Designing a minibinder against a DUF488 protein

The binder covers a surface of helices and loops on its target, a DUF488 domain-containing protein from Pseudobdellovibrionaceae. This surface is rich in lysine and arginine, with nonpolar side chains exposed among them.

Target sequence: MAKLFTVGYEGCDINQFVAGLKENGIEHLADIRKNPVSGKKGFSKKRLAEELAKEGIEYTHWPSLGVPTLWRKEAKAKIITRDKMFKDYVKKVLPEVSEEIAELKKLILKKKLVLLCYEADESDCHRHYLVQEMQKKKKIKVVNLVLKPESPRLFNLTMNKNLSS

Starting binder, 82 residues: QSKSGLSRAELLADIRGYTDQIERDTREAQALMDRAKAQRRAGSDADLDEAQDNEDRAAWLISQAEDNMFFILAHLRELAAM

This is the structural model for those sequences.
Amino acid sequence: MAKLFTVGYEGCDINQFVAGLKENGIEHLADIRKNPVSGKKGFSKKRLAEELAKEGIEYTHWPSLGVPTLWRKEAKAKIITRDKMFKDYVKKVLPEVSEEIAELKKLILKKKLVLLCYEADESDCHRHYLVQEMQKKKKIKVVNLVLKPESPRLFNLTMNKNLSS
Amino acid sequence: QSKSGLSRAELLADIRGYTDQIERDTREAQALMDRAKAQRRAGSDADLDEAQDNEDRAAWLISQAEDNMFFILAHLRELAAM
Repeated sequence: MAKLFTVGYEGCDINQFVAGLKENGIEHLADIRKNPVSGKKGFSKKRLAEELAKEGIEYTHWPSLGVPTLWRKEAKAKIITRDKMFKDYVKKVLPEVSEEIAELKKLILKKKLVLLCYEADESDCHRHYLVQEMQKKKKIKVVNLVLKPESPRLFNLTMNKNLSS
Repeated sequence: QSKSGLSRAELLADIRGYTDQIERDTREAQALMDRAKAQRRAGSDADLDEAQDNEDRAAWLISQAEDNMFFILAHLRELAAM
């Protein structure tokens, strides 16, 4: 059975993120963000690819698998709902990317591959729907990685908030 | 009745706030790009590394400005419907 990984970088720093991928034996990161620009240091396309390469992890960018930039902005502005945005992604984007999906299906047979987007919660991300599409005609075991640190920093922030109340 | 539930005055105040933020973000992005250009001309490994980080941040600030422009347009649409 083919295995597919997914991950979001929400709550991660770049060093924790790359270490977590290495610990999980990830060999290839497929970036499915339409616009791979981030305010979080290390997660814009060029720097992310460089950091991954230091650990022997291949990087590819698949912008056609992303949510169209206009739709993402409309959802942020509440012109459309996120549910409508995802419904349109399934209806209008996924049918046009069958070649990309076929290529991903070949890659997961050869390498431990992870799909990248932002959200830690895969159910609130277009990767949820891409994975469902990939599973339609093929048994694929999906592993949704959570690389957010169980770090003392996040734990300490929670403890400090409780202590200061 | 407005879709957001905001009054006309609240919509206008939000538009002013988004406009001010766009001005700040685009000014900072330009300064970062100017610094990155100077760093690339200097050409040391440290300069090139910092130039990349400055360029990445500038690109992100422009993306934020684009989002704020879209929020302005959404508010203008609500005002026109009032």

The binder's second helix makes nearly all the contacts. It runs from the target's Lys41, Lys46 and Arg47, across the target loop around Val37, to the target stretch from Leu70 to Ile79. All structures and binding outcomes here are computational estimates, and none has been measured.

Design 1. Problem: Is D49E/W60Y/F70V good or bad for predicted binding? Solution: Bad, so the starting design stays. On the binder's second helix, Glu49 keeps a backbone hydrogen bond to target Arg47 but loses the salt bridge, while Tyr60 covers the same loop as Trp60. Val70 still meets target Lys73 and Glu74 but, unlike phenylalanine, misses Leu70 and Ile79. Binder Ser63 and Glu66 gain contacts with target Lys73, and binder Gln52 loses its hydrogen bond to target Lys46. The losses may outweigh the gains, but no single mutation can be blamed.

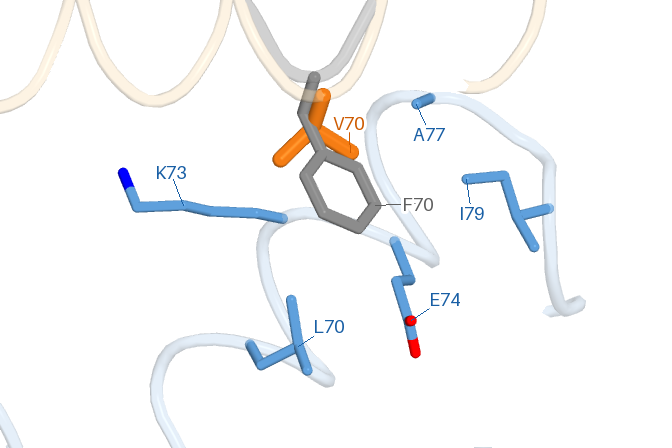
F70V beside target Leu70, Lys73, Glu74 and Ile79, with the old side chain gray, the new one orange and target residues blue. Only one of the repeated predictions is pictured each time, with dashes for its possible hydrogen bonds; some don't hold up in repeat predictions, and the text doesn't count them.

Design 2. Problem: Is the binder predicted to bind better with K3P? Solution: No, about the same, and the mutation is dropped. Lys3, in a binder loop, only grazes target Ile79, and proline makes no lasting contact. Binder Phe70 also slips off Ile79, apparently at little cost.

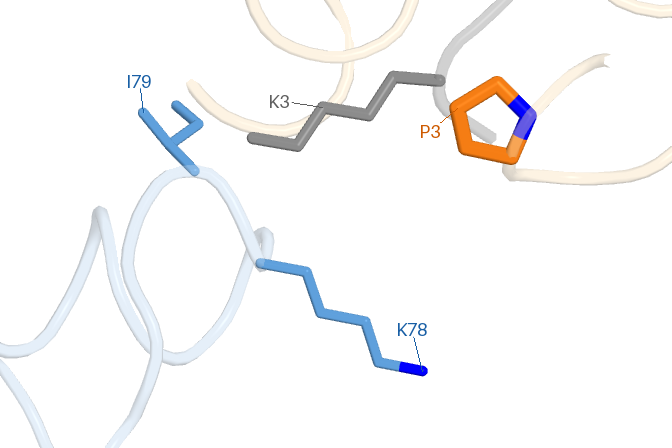
K3P near target Lys78 and Ile79.

Design 3. Problem: Is A74L likely to make the binder stickier? Solution: No, predicted binding is essentially unchanged, so alanine stays. Leucine, late in the second helix, rests against target Ile79 as alanine does. Binder Glu66 and Asp67 lose their salt bridges to target Lys73, which suggests these are dispensable.

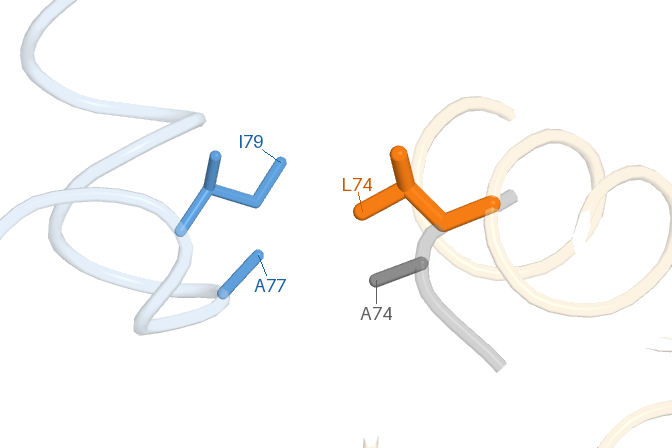
A74L beside target Ala77 and Ile79.

Design 4. Problem: In which direction does D49W/F70L/F71Q push predicted binding? Solution: Steeply downward, and the mutations are discarded. In the starting design, Asp49 pairs with target Arg47, while Phe70 and Phe71 cover the target patch around Lys73, Lys76, Ala77 and Ile79. The mutant cannot be placed reliably, so its contacts are unknown. Losing the charge, the rings or both could be responsible.

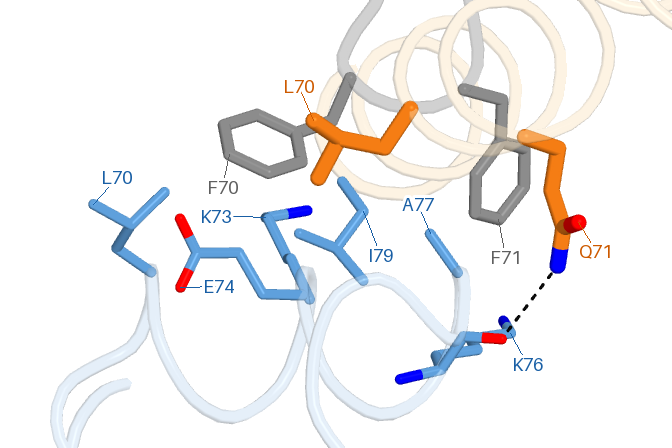
F70L/F71Q with target Leu70, Lys73, Lys76, Ala77 and Ile79.

Design 5. Problem: Would you expect K3M/D53V/D67E to loosen the binder's hold? Solution: Yes, the modelled hold loosens greatly, with no dependable bound structure, and the design is dropped. Valine cannot replace the salt bridges from binder Asp53 to target Lys41 and Arg47. Glutamate keeps the charge that binder Asp67 offers target Lys73 and Lys76, but lengthens its reach. These helix mutations seem likelier causes than the one at peripheral Lys3.

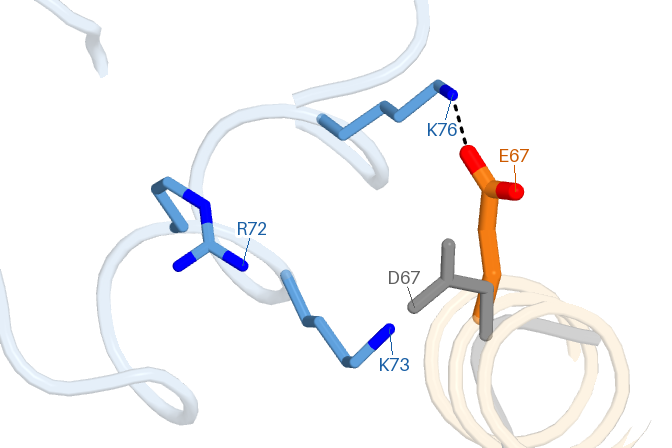
D67E with target Arg72, Lys73 and Lys76.

Design 6. Problem: Good or bad for predicted binding: W60K? Solution: Very bad, so tryptophan stays. Midway along the second helix, Trp60 lies against target Val37, Ser38 and Gly39, and with lysine the binder finds no convincing position. A broad ring probably suits this loop of small residues, whereas lysine is thin, flexible and positive near an already positive surface.

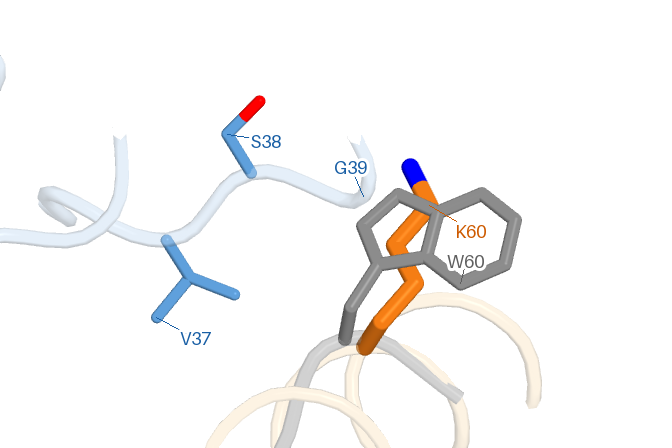
W60K with target Val37, Ser38 and Gly39.

Design 7. Problem: Does the binder bind better with D56P/D67T/A74L? Solution: No, it is predicted to bind far worse, and the starting design remains. The new contacts are uncertain. Proline may distort the second helix where Asp56 meets target Ser44, and threonine lacks the charge that pairs Asp67 with target Lys73 and Lys76. Since A74L alone is neutral, suspicion falls on the other two.

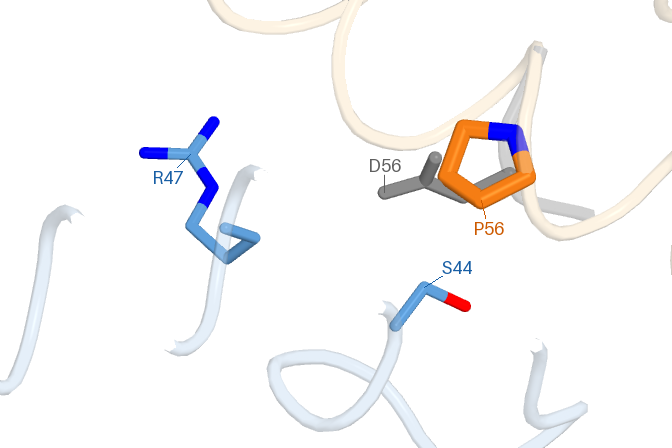
D56P with target Ser44 and Arg47.

Design 8. Problem: Is A74V likely to make the binder stickier? Solution: Yes, it is predicted to be stickier, and this becomes the best design so far. Where alanine sits against target Ile79, valine lightly brushes Ala77 and Ile79. Binder Asp67 gains a salt bridge to target Arg72, while it and Glu66 lose theirs to target Lys73. The short, branched side chain may shift how the helix sits, but its own contacts do not explain the gain.

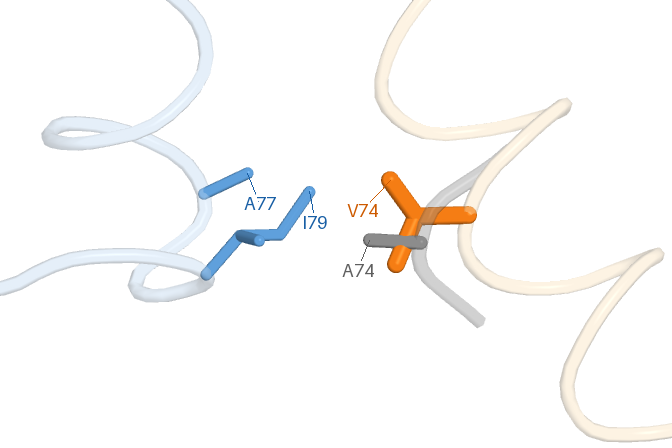
A74V beside target Ala77 and Ile79.

Design 9. Problem: In which direction does L6K/E50Q/M69Q push predicted binding? Solution: Upward, and all three join A74V in the best design so far. Binder position 6, in a loop, and positions 50 and 69, on the second helix, have no stable target contact before or after. The bridge from binder Asp67 to target Arg72 disappears. The contacts leave this improvement unexplained.

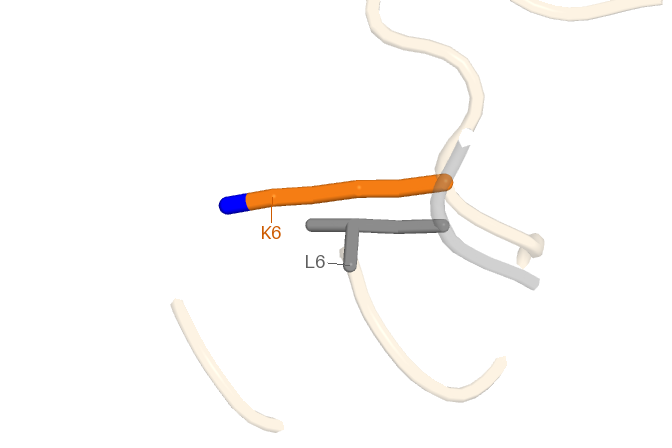
L6K, with no target residue close enough to draw.

Design 10. Problem: Would you expect T26S to loosen the binder's hold? Solution: No, the computed hold is about the same, and threonine stays. Neither side chain engages the target from this site on the first helix, so losing a methyl group plausibly matters little.

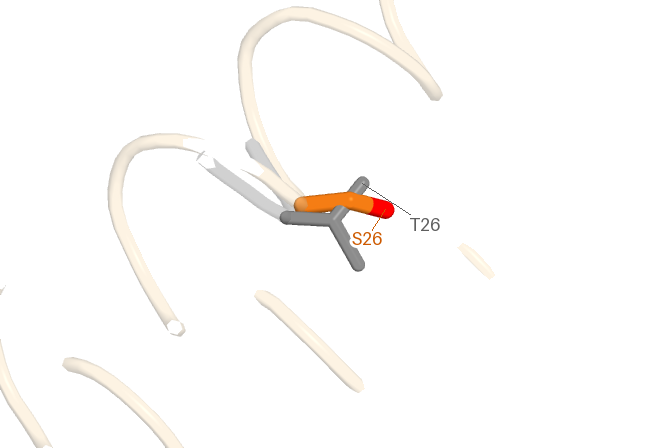
T26S, with no target residue near enough to show.

Design 11. Problem: Is Q52S/A59L/F70Q good or bad for predicted binding? Solution: Very bad, and the design is set aside without a trustworthy bound structure. In the best design so far, Gln52 lies against target Lys46 and Arg47, Ala59 skims target Val37, and Phe70 nestles among target Leu70, Lys73, Glu74, Ala77 and Ile79. Polar glutamine probably replaces that ring poorly, though the shorter serine or bulkier leucine could also hurt.

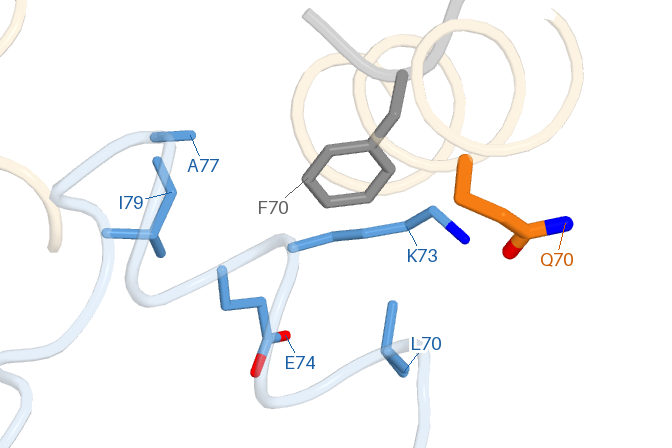
F70Q with target Leu70, Lys73, Glu74, Ala77 and Ile79.

Design 12. Problem: Does the binder bind better with D49A/D53Y/D67S? Solution: No, predicted binding is far worse, so the aspartates stay. Binder Asp49 pairs with target Arg47, Asp53 with target Lys41 and Arg47, and Asp67 with target Lys76. The mutant's placement is unresolved, but neutral side chains cannot form these salt bridges, a likely reason for the fall.

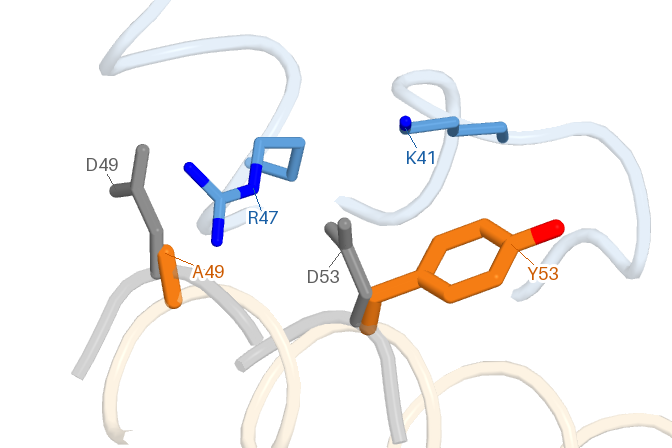
D49A/D53Y with target Lys41 and Arg47.

Design 13. Problem: Is S63D likely to make the binder stickier? Solution: No, expected binding hardly changes, and the mutation is not kept. Ser63, on the second helix, only just reaches target Asn35, whereas aspartate forms a hydrogen bond with it. That bond may merely repay the cost of pulling water off a charged group.

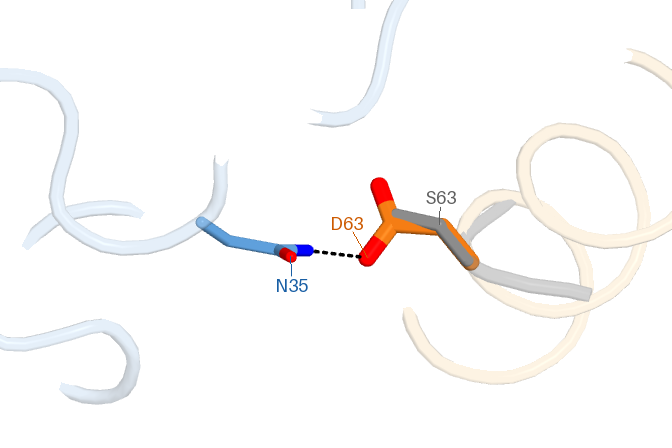
S63D beside target Asn35.

Design 14. Problem: In which direction does D53Q/D67W/F71Q push predicted binding? Solution: Sharply downward, and nothing is carried forward. The binder gives up the charges facing target Lys41, Arg47 and Lys76, along with the ring resting on target Lys76 and Ala77. Any of these losses could matter, and no reliable complex emerges to show what the replacements do.

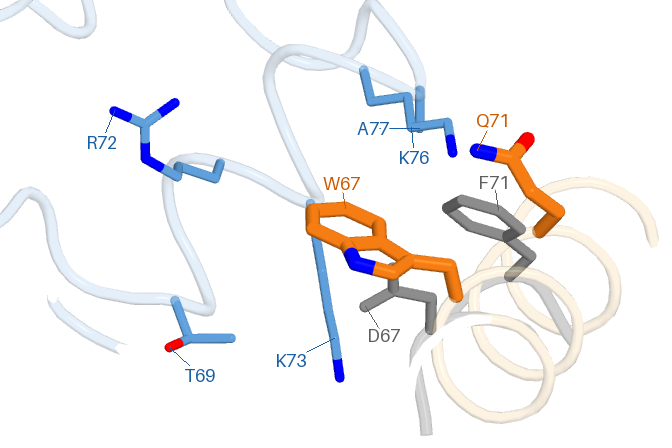
D67W/F71Q with target Arg72, Lys73, Lys76 and Ala77.

Design 15. Problem: Would you expect W60V/F70Y/V74M to loosen the binder's hold? Solution: Yes, the predicted hold is far looser, so the design is dropped. Its contacts are uncertain, but valine is probably too small to cover the target's Val37 loop as Trp60 does. Tyrosine also adds a hydroxyl, and methionine extra length, near target Ile79, so the blame may be shared.

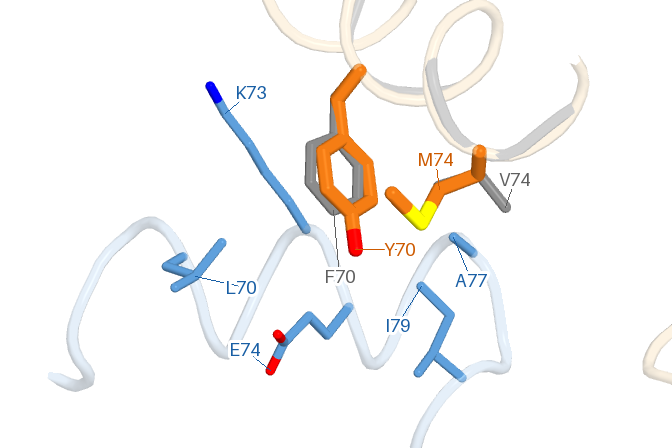
F70Y/V74M laid onto the earlier design's pose, with target Leu70, Lys73, Glu74, Ala77 and Ile79.

Design 16. Problem: Good or bad for predicted binding: S63F? Solution: Good, and this becomes the best design so far. Serine's faint contact with target Asn35 gives way to a ring lying against Asn35 and Arg72, and binder Asp67 regains its salt bridge to that arginine. Given the neutral result with aspartate, filling this space seems more useful than adding a hydrogen bond, and the ring may also steady the arginine.

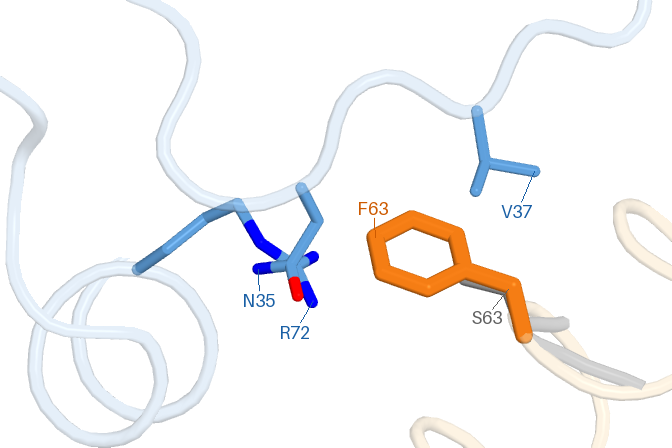
S63F with target Asn35, Val37 and Arg72.

Design 17. Problem: Does the binder bind better with Q52N/W60E/F70Y? Solution: No, computed binding is far worse, with no credible bound arrangement, and the mutations are discarded. Asparagine shortens the side chain facing target Lys46 and Arg47, and tyrosine adds a polar group to the ring by target Leu70 and Ile79. Glutamate removes the ring covering the target's Val37 loop. As with lysine and valine there, losing aromatic packing is a plausible cause, though it is not isolated here.

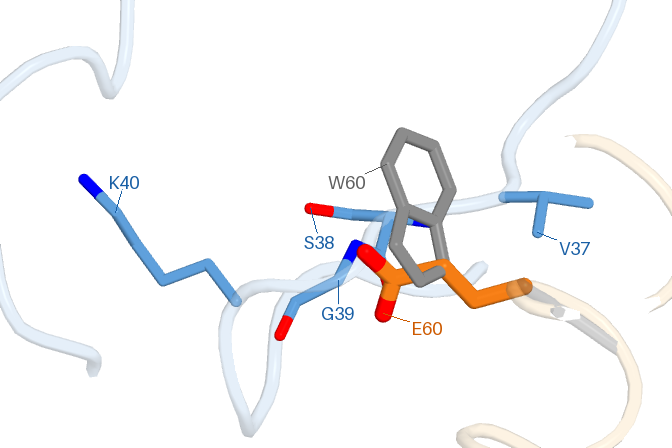
W60E laid onto the earlier design's pose, with target Val37, Ser38, Gly39 and Lys40.

The best design overall is design 16, which carries L6K/E50Q/S63F/M69Q/A74V and is predicted to bind far better than the start, with a confidently modelled interface.

Final sequence: QSKSGKSRAELLADIRGYTDQIERDTREAQALMDRAKAQRRAGSDADLDQAQDNEDRAAWLIFQAEDNQFFILVHLRELAAM

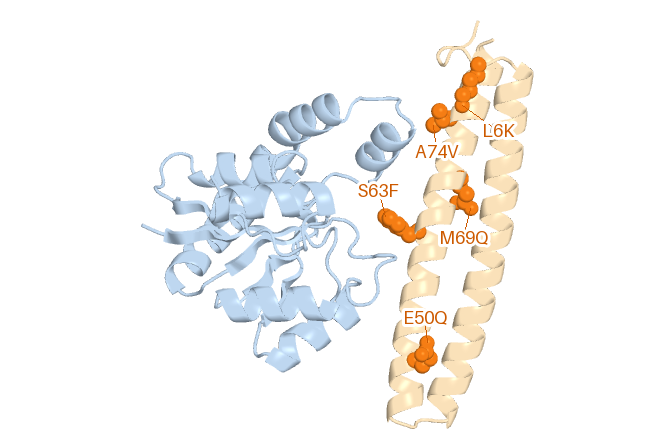
The final complex, with the target pale blue, the binder pale orange and side chains that differ from the start as orange spheres.

The predictions favor a binder helix that combines acidic and aromatic side chains. Aspartates at binder positions 49 and 53 meet the target's Lys41 and Arg47 patch, and another at 67 meets target Arg72 and Lys76. Between them, binder Trp60 covers the target's Val37 loop, and Phe63 lies against target Asn35 and Arg72. Binder Phe70, Phe71 and Val74 cover the target patch around Ala77 and Ile79. Single mutations support tryptophan at 60, phenylalanine at 63 and valine at 74. Support for the aspartates, Phe70 and Phe71 comes only from combined mutations, as does that for Lys6, Gln50 and Gln69 outside the interface.

The predictions argue against lysine at binder position 60 and, less directly, against other nonaromatic residues there, neutralizing the salt-bridging aspartates, replacing Phe70 or Phe71, or putting proline in the binding helix.